# Pairing a minibinder with a strand of RimP

A glycine, the one residue without a side chain, lay in a helix beside an accessible strand of the target, ribosome maturation factor RimP from Ignavibacteriota. That helix and strand formed the site for a 63-residue minibinder. Nothing here was measured: structures and outcomes alike were computed.

Target sequence: MKLTLPDHIVEYLQKLCKENEVHLLEAVLRGSPQKMLLEVFIDSETGIVHSNCKNIGKSLNDLSETDEFLSKVSQIEVSSPGADQPLRFPWQYSKHIGRVLECNLKNKIKIQGKLISADAESITLALKPSKSPKITTEQSANEMTVPFSDIVSSKVVISFV

Starting binder: MKKLIFRLNGKPFAEAFARAIIEIDKDGNDYLKPIYYYTEYDEDGKPKEYIFNTEEELDKFLN

The predicted pose of the binder on its target:
Amino acid sequence: MKLTLPDHIVEYLQKLCKENEVHLLEAVLRGSPQKMLLEVFIDSETGIVHSNCKNIGKSLNDLSETDEFLSKVSQIEVSSPGADQPLRFPWQYSKHIGRVLECNLKNKIKIQGKLISADAESITLALKPSKSPKITTEQSANEMTVPFSDIVSSKVVISFV
Amino acid sequence: MKKLIFRLNGKPFAEAFARAIIEIDKDGNDYLKPIYYYTEYDEDGKPKEYIFNTEEELDKFLN
């Protein structure tokens, strides 16, 4: 049986994040009905500071005193993600223009390329040249536009060069 | 209160929770009294713990 957040909690989190000038990345309910953990992930274009996390956590704890659903939650975690965490939403992509992404697409397709642009509908990647069967000097101007609906997951790849 | 865990860039920087202790009143009846804990972690992961008798004291420290 899936654990799911009630709509009113999601709506409250969205309001709370807006008031704190952060974006809600994800809210996840884990554990069992007897020991539920609410995980809240936030991000912003300018960076998350300690007070962002603490204010959201305090507000959720205060609401848990009167909200029937939150009263059943044992633990609340408010986090900003590490650099190794997958990009989840279109608004996260533009700050990574110029970086290499690894994207898992539908049909088990995996691609890797430099992020050239991102808009509300799609991203455009400059794909790395594949190993040519005959020529390694083949110029690659391959660009691929990928709608977000085709992306299962993506992450920033750390370059060693 | 709920147990609160705070992470920045995936790394824990603070947590807060309450534990109940048993106290005895003037009439000899036992009752539960909450004690509030706040722990901060520096960049090396070294903890610093603060203990409060009221949630209001903890809330002031969270700000």
């Amino acid at each position: 049986m899936k654990l799911t957040l009630p709509d009113h909690i999601v709506e409250y989190l969205q309001k709370l994040c807006k008031e704190n000038e952060v974006h809600l990345l994800e809210a996840v309910l884990r554990g069992s009905p007897q020991k539920m953990l609410l995980e809240v992930f936030i991000d912003s274009e300018t960076g998350i500071v300690h007070s962002n996390c603490k204010n959201i956590g305090k507000s959720l704890n205060d609401l848990s005193e009167t909200d029937e659903f939150l009263s059943k939650v044992s633990q609340i975690e408010v986090s900003s993600p590490g650099a190794d965490q997958p990009l989840r939403f279109p608004w996260q992509y533009s700050k990574h223009i110029g970086r290499v992404l690894e994207c898992n697409l539908k049909n088990k397709i995996k691609i890797q390329g430099k992020l050239i642009s991102a808009d509300a509908e799609s991203i455009t990647l400059a794909l790395k040249p594949s190993k040519s069967p005959k020529i390694t000097t083949e110029q690659s101007a391959n660009e691929m536009t990928v709608p977000f609906s085709d992306i299962v997951s993506s992450k920033v790849v750390i370059s060693f060069v | 209160m709920k147990k609160l865990i705070f992470r920045l860039n995936g790394k824990p920087f603070a947590e807060a929770f309450a534990r109940a202790i048993i106290e005895i009143d003037k009439d000899g009846n036992d009752y539960l009294k909450p004690i509030y804990y706040y722990t901060e972690y520096d960049e090396d992961g070294k903890p610093k713990e603060y203990i409060f008798n009221t949630e209001e004291e903890l809330d002031k420290f969270l700000n």

The binder's first strand paired with the target backbone from Ser74 to Ser80, while its side chains reached the target helix around that glycine, Gly57. Each step made one or two swaps in the running best, the most favored binder up to that point.

## Step 1: Lys3 to Arg and Leu4 to Glu

The takeaway for Lys3 to Arg with Leu4 to Glu was that predicted binding deteriorated sharply. Binder Lys3 had rested on target Gln75, and binder Leu4 on target Asn61 and Ile76. The variant could not be placed reliably. A carboxylate beside the nonpolar Ile76 was a plausible cause, although the swaps were not separated.

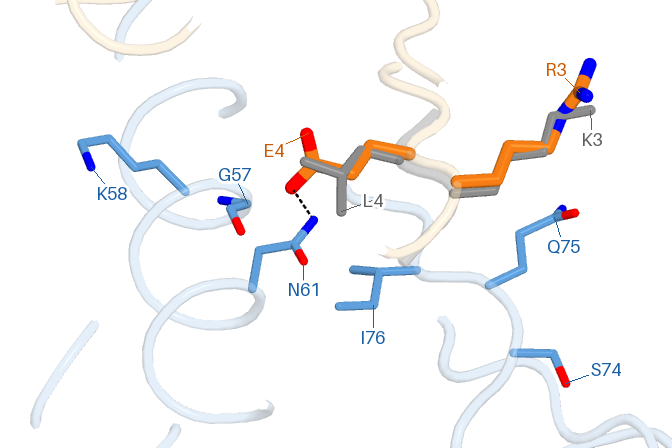
Lys3 to Arg and Leu4 to Glu near target Asn61, Gln75 and Ile76, with old side chains gray, new ones orange and target residues blue. Here and below, any dashes link polar atoms that lie close in one sampled model; the discussion ignores those that don't recur across predictions.

## Step 2: Leu4 to Ile

By the model's reckoning, the Leu4 to Ile variant was a weaker binder than the running best. Isoleucine still met target Asn61 and Ile76 and added Gly57. However, binder Phe6 lost touch with target Gly57 and Val78, and binder Arg7 stopped packing against target Glu77. Branching nearer the backbone may have unsettled these neighbors.

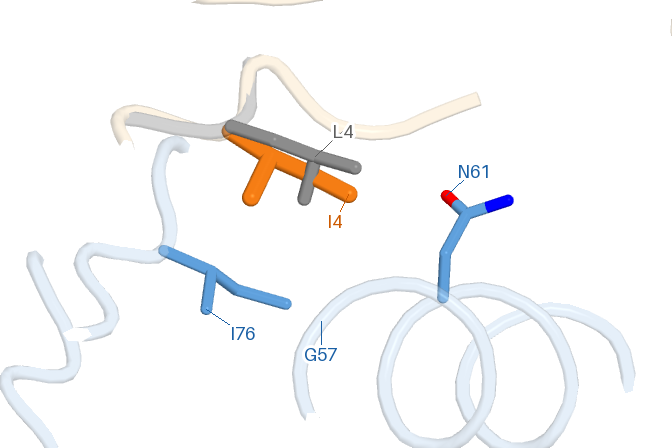
Leu4 to Ile beside target Gly57, Asn61 and Ile76.

## Step 3: Ile5 to Thr

With Ile5 to Thr in place, the target was predicted to be engaged better than by the running best. Isoleucine had simply leaned on target Gln75 and Glu77. Threonine hydrogen-bonded to both and kept the backbone bonds to target Ile76 and Val78. Both residues suit a strand, but a hydroxyl probably made a better partner for this polar pair. The swap was carried forward.

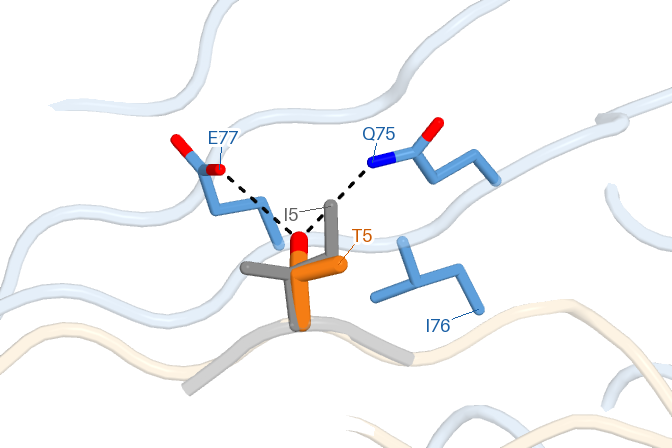
Ile5 to Thr opposite target Gln75, Ile76 and Glu77.

## Step 4: Lys3 to Trp and Leu62 to Ser

Introduced together, Lys3 to Trp and Leu62 to Ser improved the computed affinity, and both were kept. Tryptophan lay on target Gln75 as lysine had, perhaps offering a broader surface. A backbone bond to target Ser74 was absent here, though present in later models. Binder position 62 gave up packing against target Lys58 and made a backbone hydrogen bond to target Lys54, replacing one from binder Phe61. Neither swap could be credited alone.

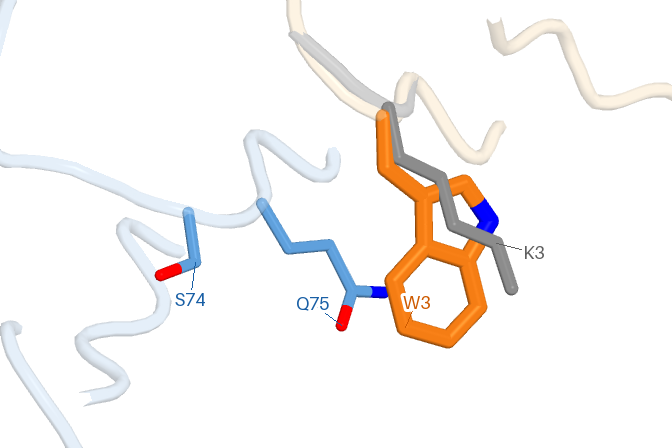
Lys3 to Trp beside target Ser74 and Gln75.

## Step 5: Gly10 to Trp and Phe13 to Trp

The binder with Gly10 to Trp and Phe13 to Trp was predicted to underperform the running best by a wide margin. Binder Gly10 had made a backbone bond to target Ser80, and binder Phe13 had covered target His50, Cys53 and Lys54. No dependable complex emerged. The loop may have needed glycine's flexibility, or either bulky ring may have lacked room.

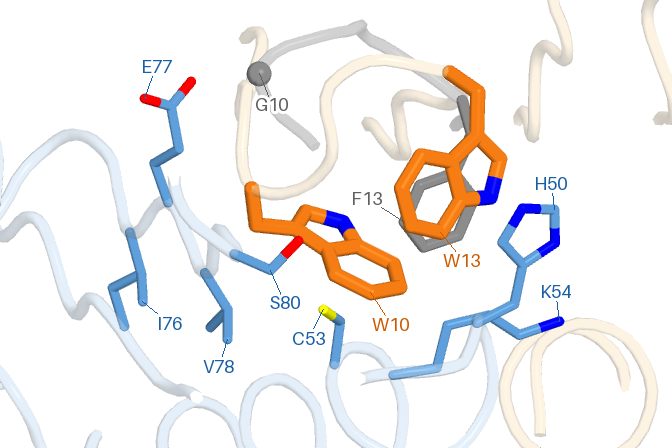
Gly10 to Trp and Phe13 to Trp, laid onto the earlier pose near target His50, Cys53, Lys54 and Ser80.

## Step 6: Phe6 to Ile

For Phe6 to Ile, the upshot was a steep fall in predicted binding. The ring had spanned target Cys53, Lys54 and Gly57 in the helix and Val78 in the strand, whereas the variant's position was uncertain. A flat ring can lie close to a helix where glycine leaves space, and the shorter isoleucine probably could not fill that space.

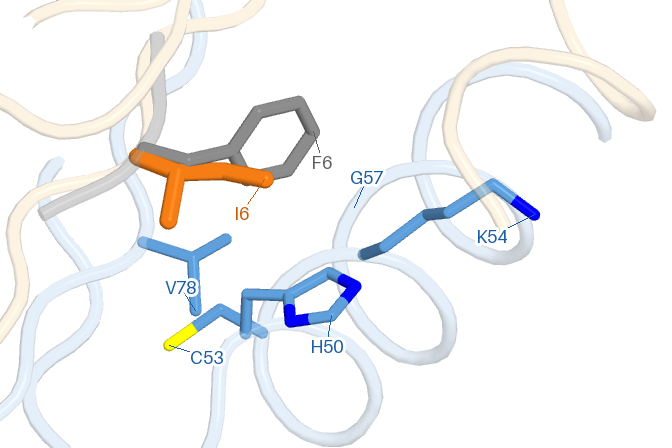
Phe6 to Ile among target Cys53, Lys54, Gly57 and Val78.

## Step 7: Arg19 to Glu and Asp44 to Asn

The model judged the variant with Arg19 to Glu and Asp44 to Asn a stronger binder than the running best. Position 19 sat in the binder's second strand and position 44 in a loop, and neither touched the target consistently before or after. The contacts did not explain the gain. Both swaps were carried forward.

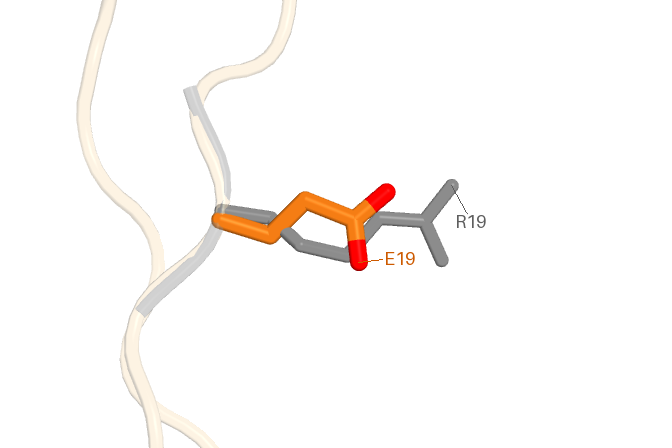
Arg19 to Glu, with no target residue near enough to draw.

## Step 8: Arg7 to Asn and Phe13 to Ala

With Arg7 to Asn and Phe13 to Ala in place, modelled engagement was far poorer than with the running best. Asparagine kept the strand pairing and hydrogen-bonded to target Glu77 and Ser79, but could not reproduce arginine's salt bridge to Glu77. Binder Thr5 also lost its bond to that glutamate. Alanine left target His50, Cys53 and Lys54 without the ring's cover. Lost charge pairing and lost packing may both have contributed.

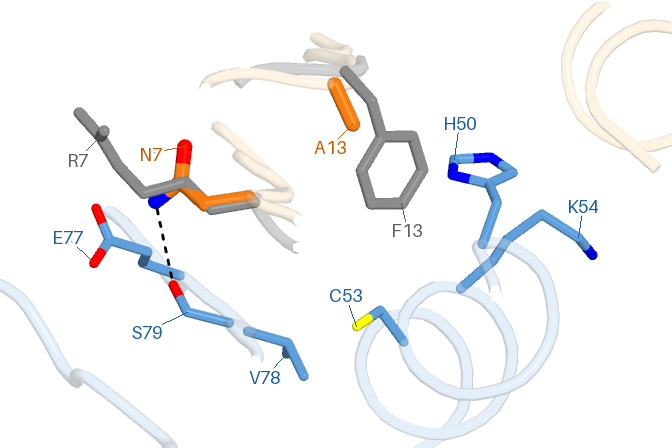
Arg7 to Asn and Phe13 to Ala with target His50, Cys53, Lys54, Glu77 and Ser79.

## Step 9: Lys2 to Leu and Gly10 to Trp

Brought into the binder, Lys2 to Leu and Gly10 to Trp severely compromised the expected affinity. Binder Lys2 had hydrogen-bonded to the backbone of target Leu70, Ser71 and Val73, which a leucine side chain cannot do. Tryptophan again replaced the glycine that bonded to target Ser80. No trustworthy arrangement was found, and either swap might have been responsible.

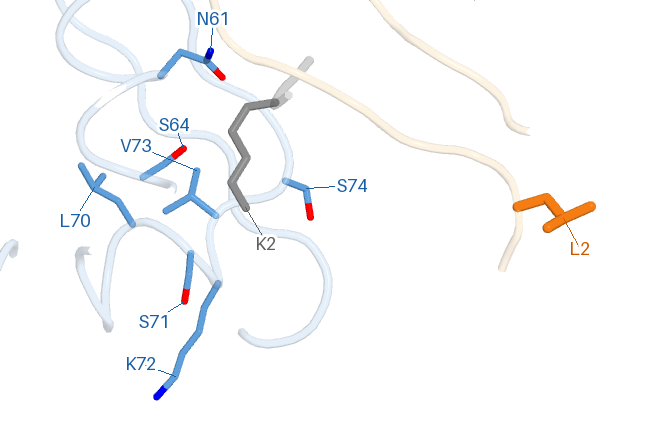
Lys2 to Leu, laid onto the earlier pose near target Ser64, Leu70, Ser71 and Val73.

## Step 10: Phe6 to Ile

The binder with Phe6 to Ile, this time also carrying Glu19 and Asn44, fell far short of the running best in predicted binding. Isoleucine reached target Cys53 and Lys54 but missed Gly57 and Val78. Binder Thr5 and Arg7 lost their hydrogen bond and salt bridge to target Glu77, and new contacts, including a salt bridge from binder Glu55 to target Lys58, evidently did not compensate. This supported the inference that the ring tied helix and strand together.

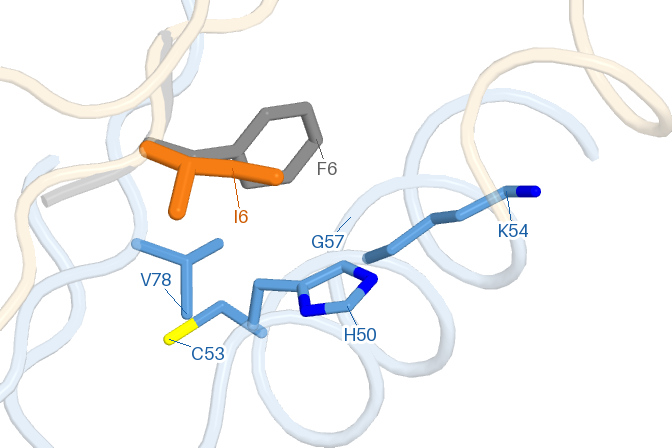
Phe6 to Ile facing target His50, Cys53, Lys54, Gly57 and Val78.

## Step 11: Phe13 to Val

The verdict on Phe13 to Val was that computed binding deteriorated. Of the ring's target partners, valine retained His50 but reached neither Cys53 nor Lys54. Since valine is also nonpolar, this position in the binder's second strand appeared to need reach as well as hydrophobicity.

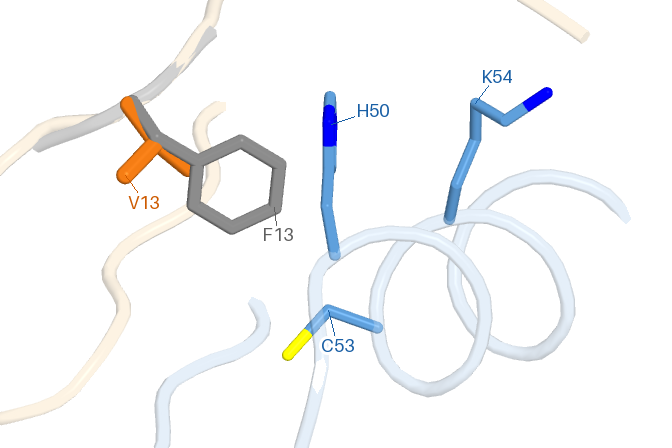
Phe13 to Val beside target His50, Cys53 and Lys54.

## Step 12: Lys2 to Tyr and Asn9 to Val

As modelled, the variant with Lys2 to Tyr and Asn9 to Val was a much weaker binder than the running best. It also sat differently. Binder Tyr2 left lysine's site for target Ala83 and Asp84, while binder position 9 exchanged its bonds to target Ser80 for contact with Gln75. Changing polar residues at both ends of the pairing strand may have removed what held it in position.

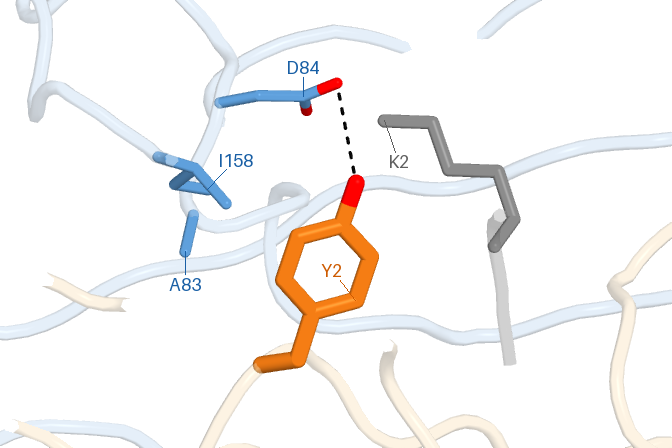
Lys2 to Tyr near target Ala83, Asp84 and Ile158, with the old binder laid onto the new pose.

## Step 13: Trp3 to Phe and Phe13 to Tyr

Once Trp3 to Phe and Phe13 to Tyr were in place, the target was predicted to be held less well than by the running best. Both new rings kept the existing contacts. Binder Tyr13 even added a hydrogen bond to the backbone of target His50, and binder Tyr38 gained one to target Lys54. The contacts therefore left the decline unexplained.

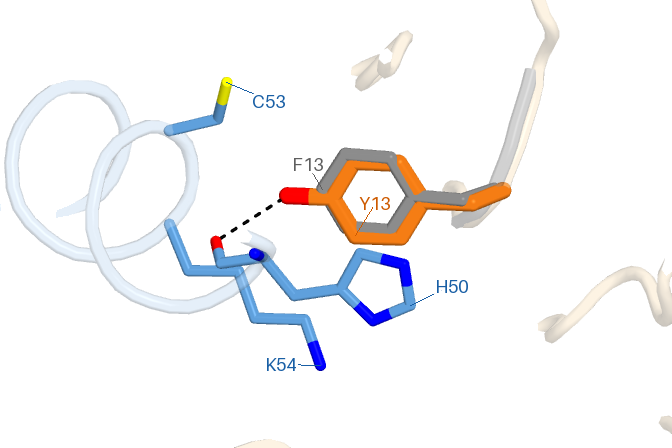
Phe13 to Tyr against target His50, Cys53 and Lys54.

## Step 14: Leu4 to Phe and Glu55 to Asn

Introduced into the binder, Leu4 to Phe and Glu55 to Asn gave a greatly reduced predicted affinity. Phenylalanine added target Gly57 and Leu60 to leucine's contacts, but binder Thr5 lost its bonds to target Gln75 and Glu77, and binder Lys2 came away from target Ile76. In the binder's helix, Asn55 removed a negative charge near target Asp62 and Glu65 but forfeited a hydrogen bond to Asn61. The larger ring may have displaced the strand, though its effect was not isolated.

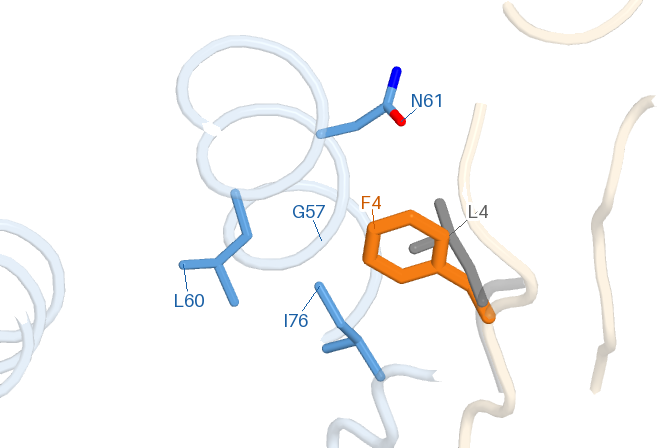
Leu4 to Phe among target Gly57, Leu60, Asn61 and Ile76.

## Step 15: Asn63 to Thr

The binder with Asn63 to Thr roughly matched the running best in predicted binding. The terminal asparagine had only grazed target Lys54, Asn55 and Lys58, and threonine made no lasting contact, so little seemed to be at stake. Binder Tyr38 gained a hydrogen bond to target Lys54 without evident benefit. The swap was not kept.

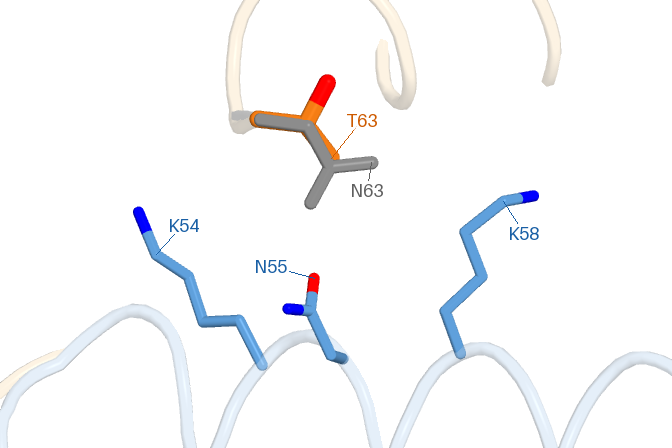
Asn63 to Thr near target Lys54, Asn55 and Lys58.

## Step 16: Lys2 to Asp and Phe6 to Glu

The takeaway for Lys2 to Asp with Phe6 to Glu was a large loss of predicted binding. The model could not settle on a placement. Aspartate could not donate lysine's hydrogen bonds to the target backbone around Ser71, and glutamate brought a charge where the ring had met target Cys53 and Val78. Either mismatch could have been costly.

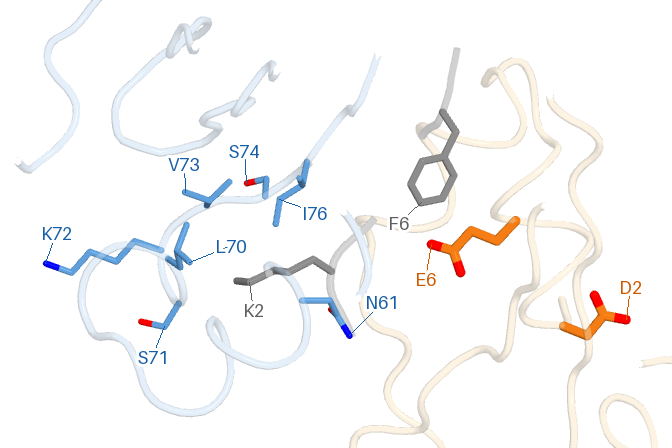
Lys2 to Asp and Phe6 to Glu, laid onto the earlier pose with target Leu70, Ser71, Val73 and Ile76.

## Step 17: Lys2 to His and Leu4 to Tyr

By the model's estimate, the variant with Lys2 to His and Leu4 to Tyr bound far more weakly than the running best. Histidine bonded to target Ser64 and the backbone of Leu70 and Val73, but lacked the bonds to Ser71 and Asn61. Tyrosine kept leucine's contacts, touched target Gly57 and hydrogen-bonded to Asn61, while binder Thr5 lost its bond to target Gln75. Losing lysine's charge or crowding position 4 may have outweighed the new bonds.

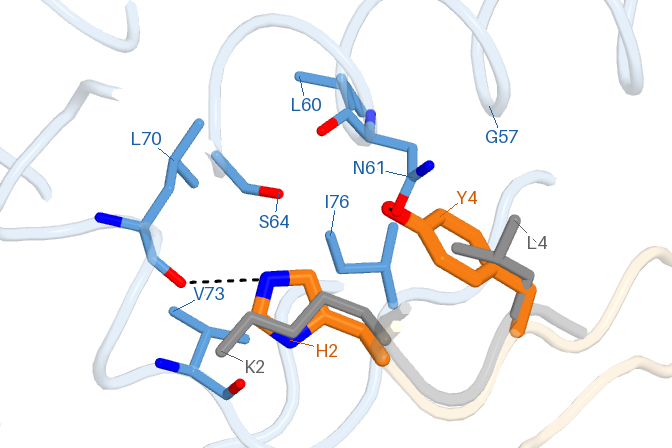
Lys2 to His and Leu4 to Tyr with target Gly57, Asn61, Ser64, Leu70 and Val73.

## The resulting binder

The overall best was the design from step 7, carrying Lys3 to Trp, Ile5 to Thr, Arg19 to Glu, Asp44 to Asn and Leu62 to Ser. It was predicted to bind far better than the starting design, and its interface was modelled with confidence.

Final binder: MKWLTFRLNGKPFAEAFAEAIIEIDKDGNDYLKPIYYYTEYDENGKPKEYIFNTEEELDKFSN

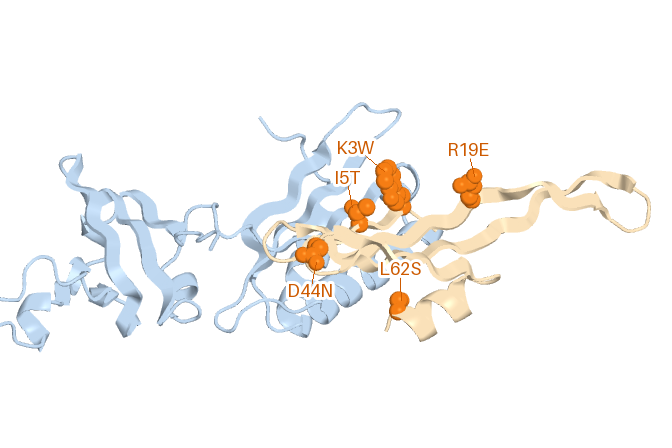
The whole final complex, with the target pale blue, the binder pale orange and side chains that differ from the start as orange spheres.

## What this target wanted

The predictions favored a binder strand paired with target Ser74 through Ser80, with two kinds of side chain along it. Toward the target helix, they favored nonpolar residues of a particular shape: leucine at binder position 4 and phenylalanine at 6, joined by phenylalanine at 13 from the second strand. Toward target Gln75 and Glu77, they favored a hydrogen-bonding threonine at 5, the only gain traced to a single swap.

On the less direct evidence of paired swaps, they also favored lysine at binder position 2 for bonding to the target backbone, tryptophan at 3, arginine at 7 for its salt bridge, and asparagine and glycine in the loop at 9 and 10.

They disfavored smaller aliphatic residues at 6 or 13, isoleucine at 4, and combinations that put acids at 2, 4 or 6 or bulky rings at 2, 4 or 10. Added contacts did not raise predicted affinity when they came at the expense of those along the paired strand.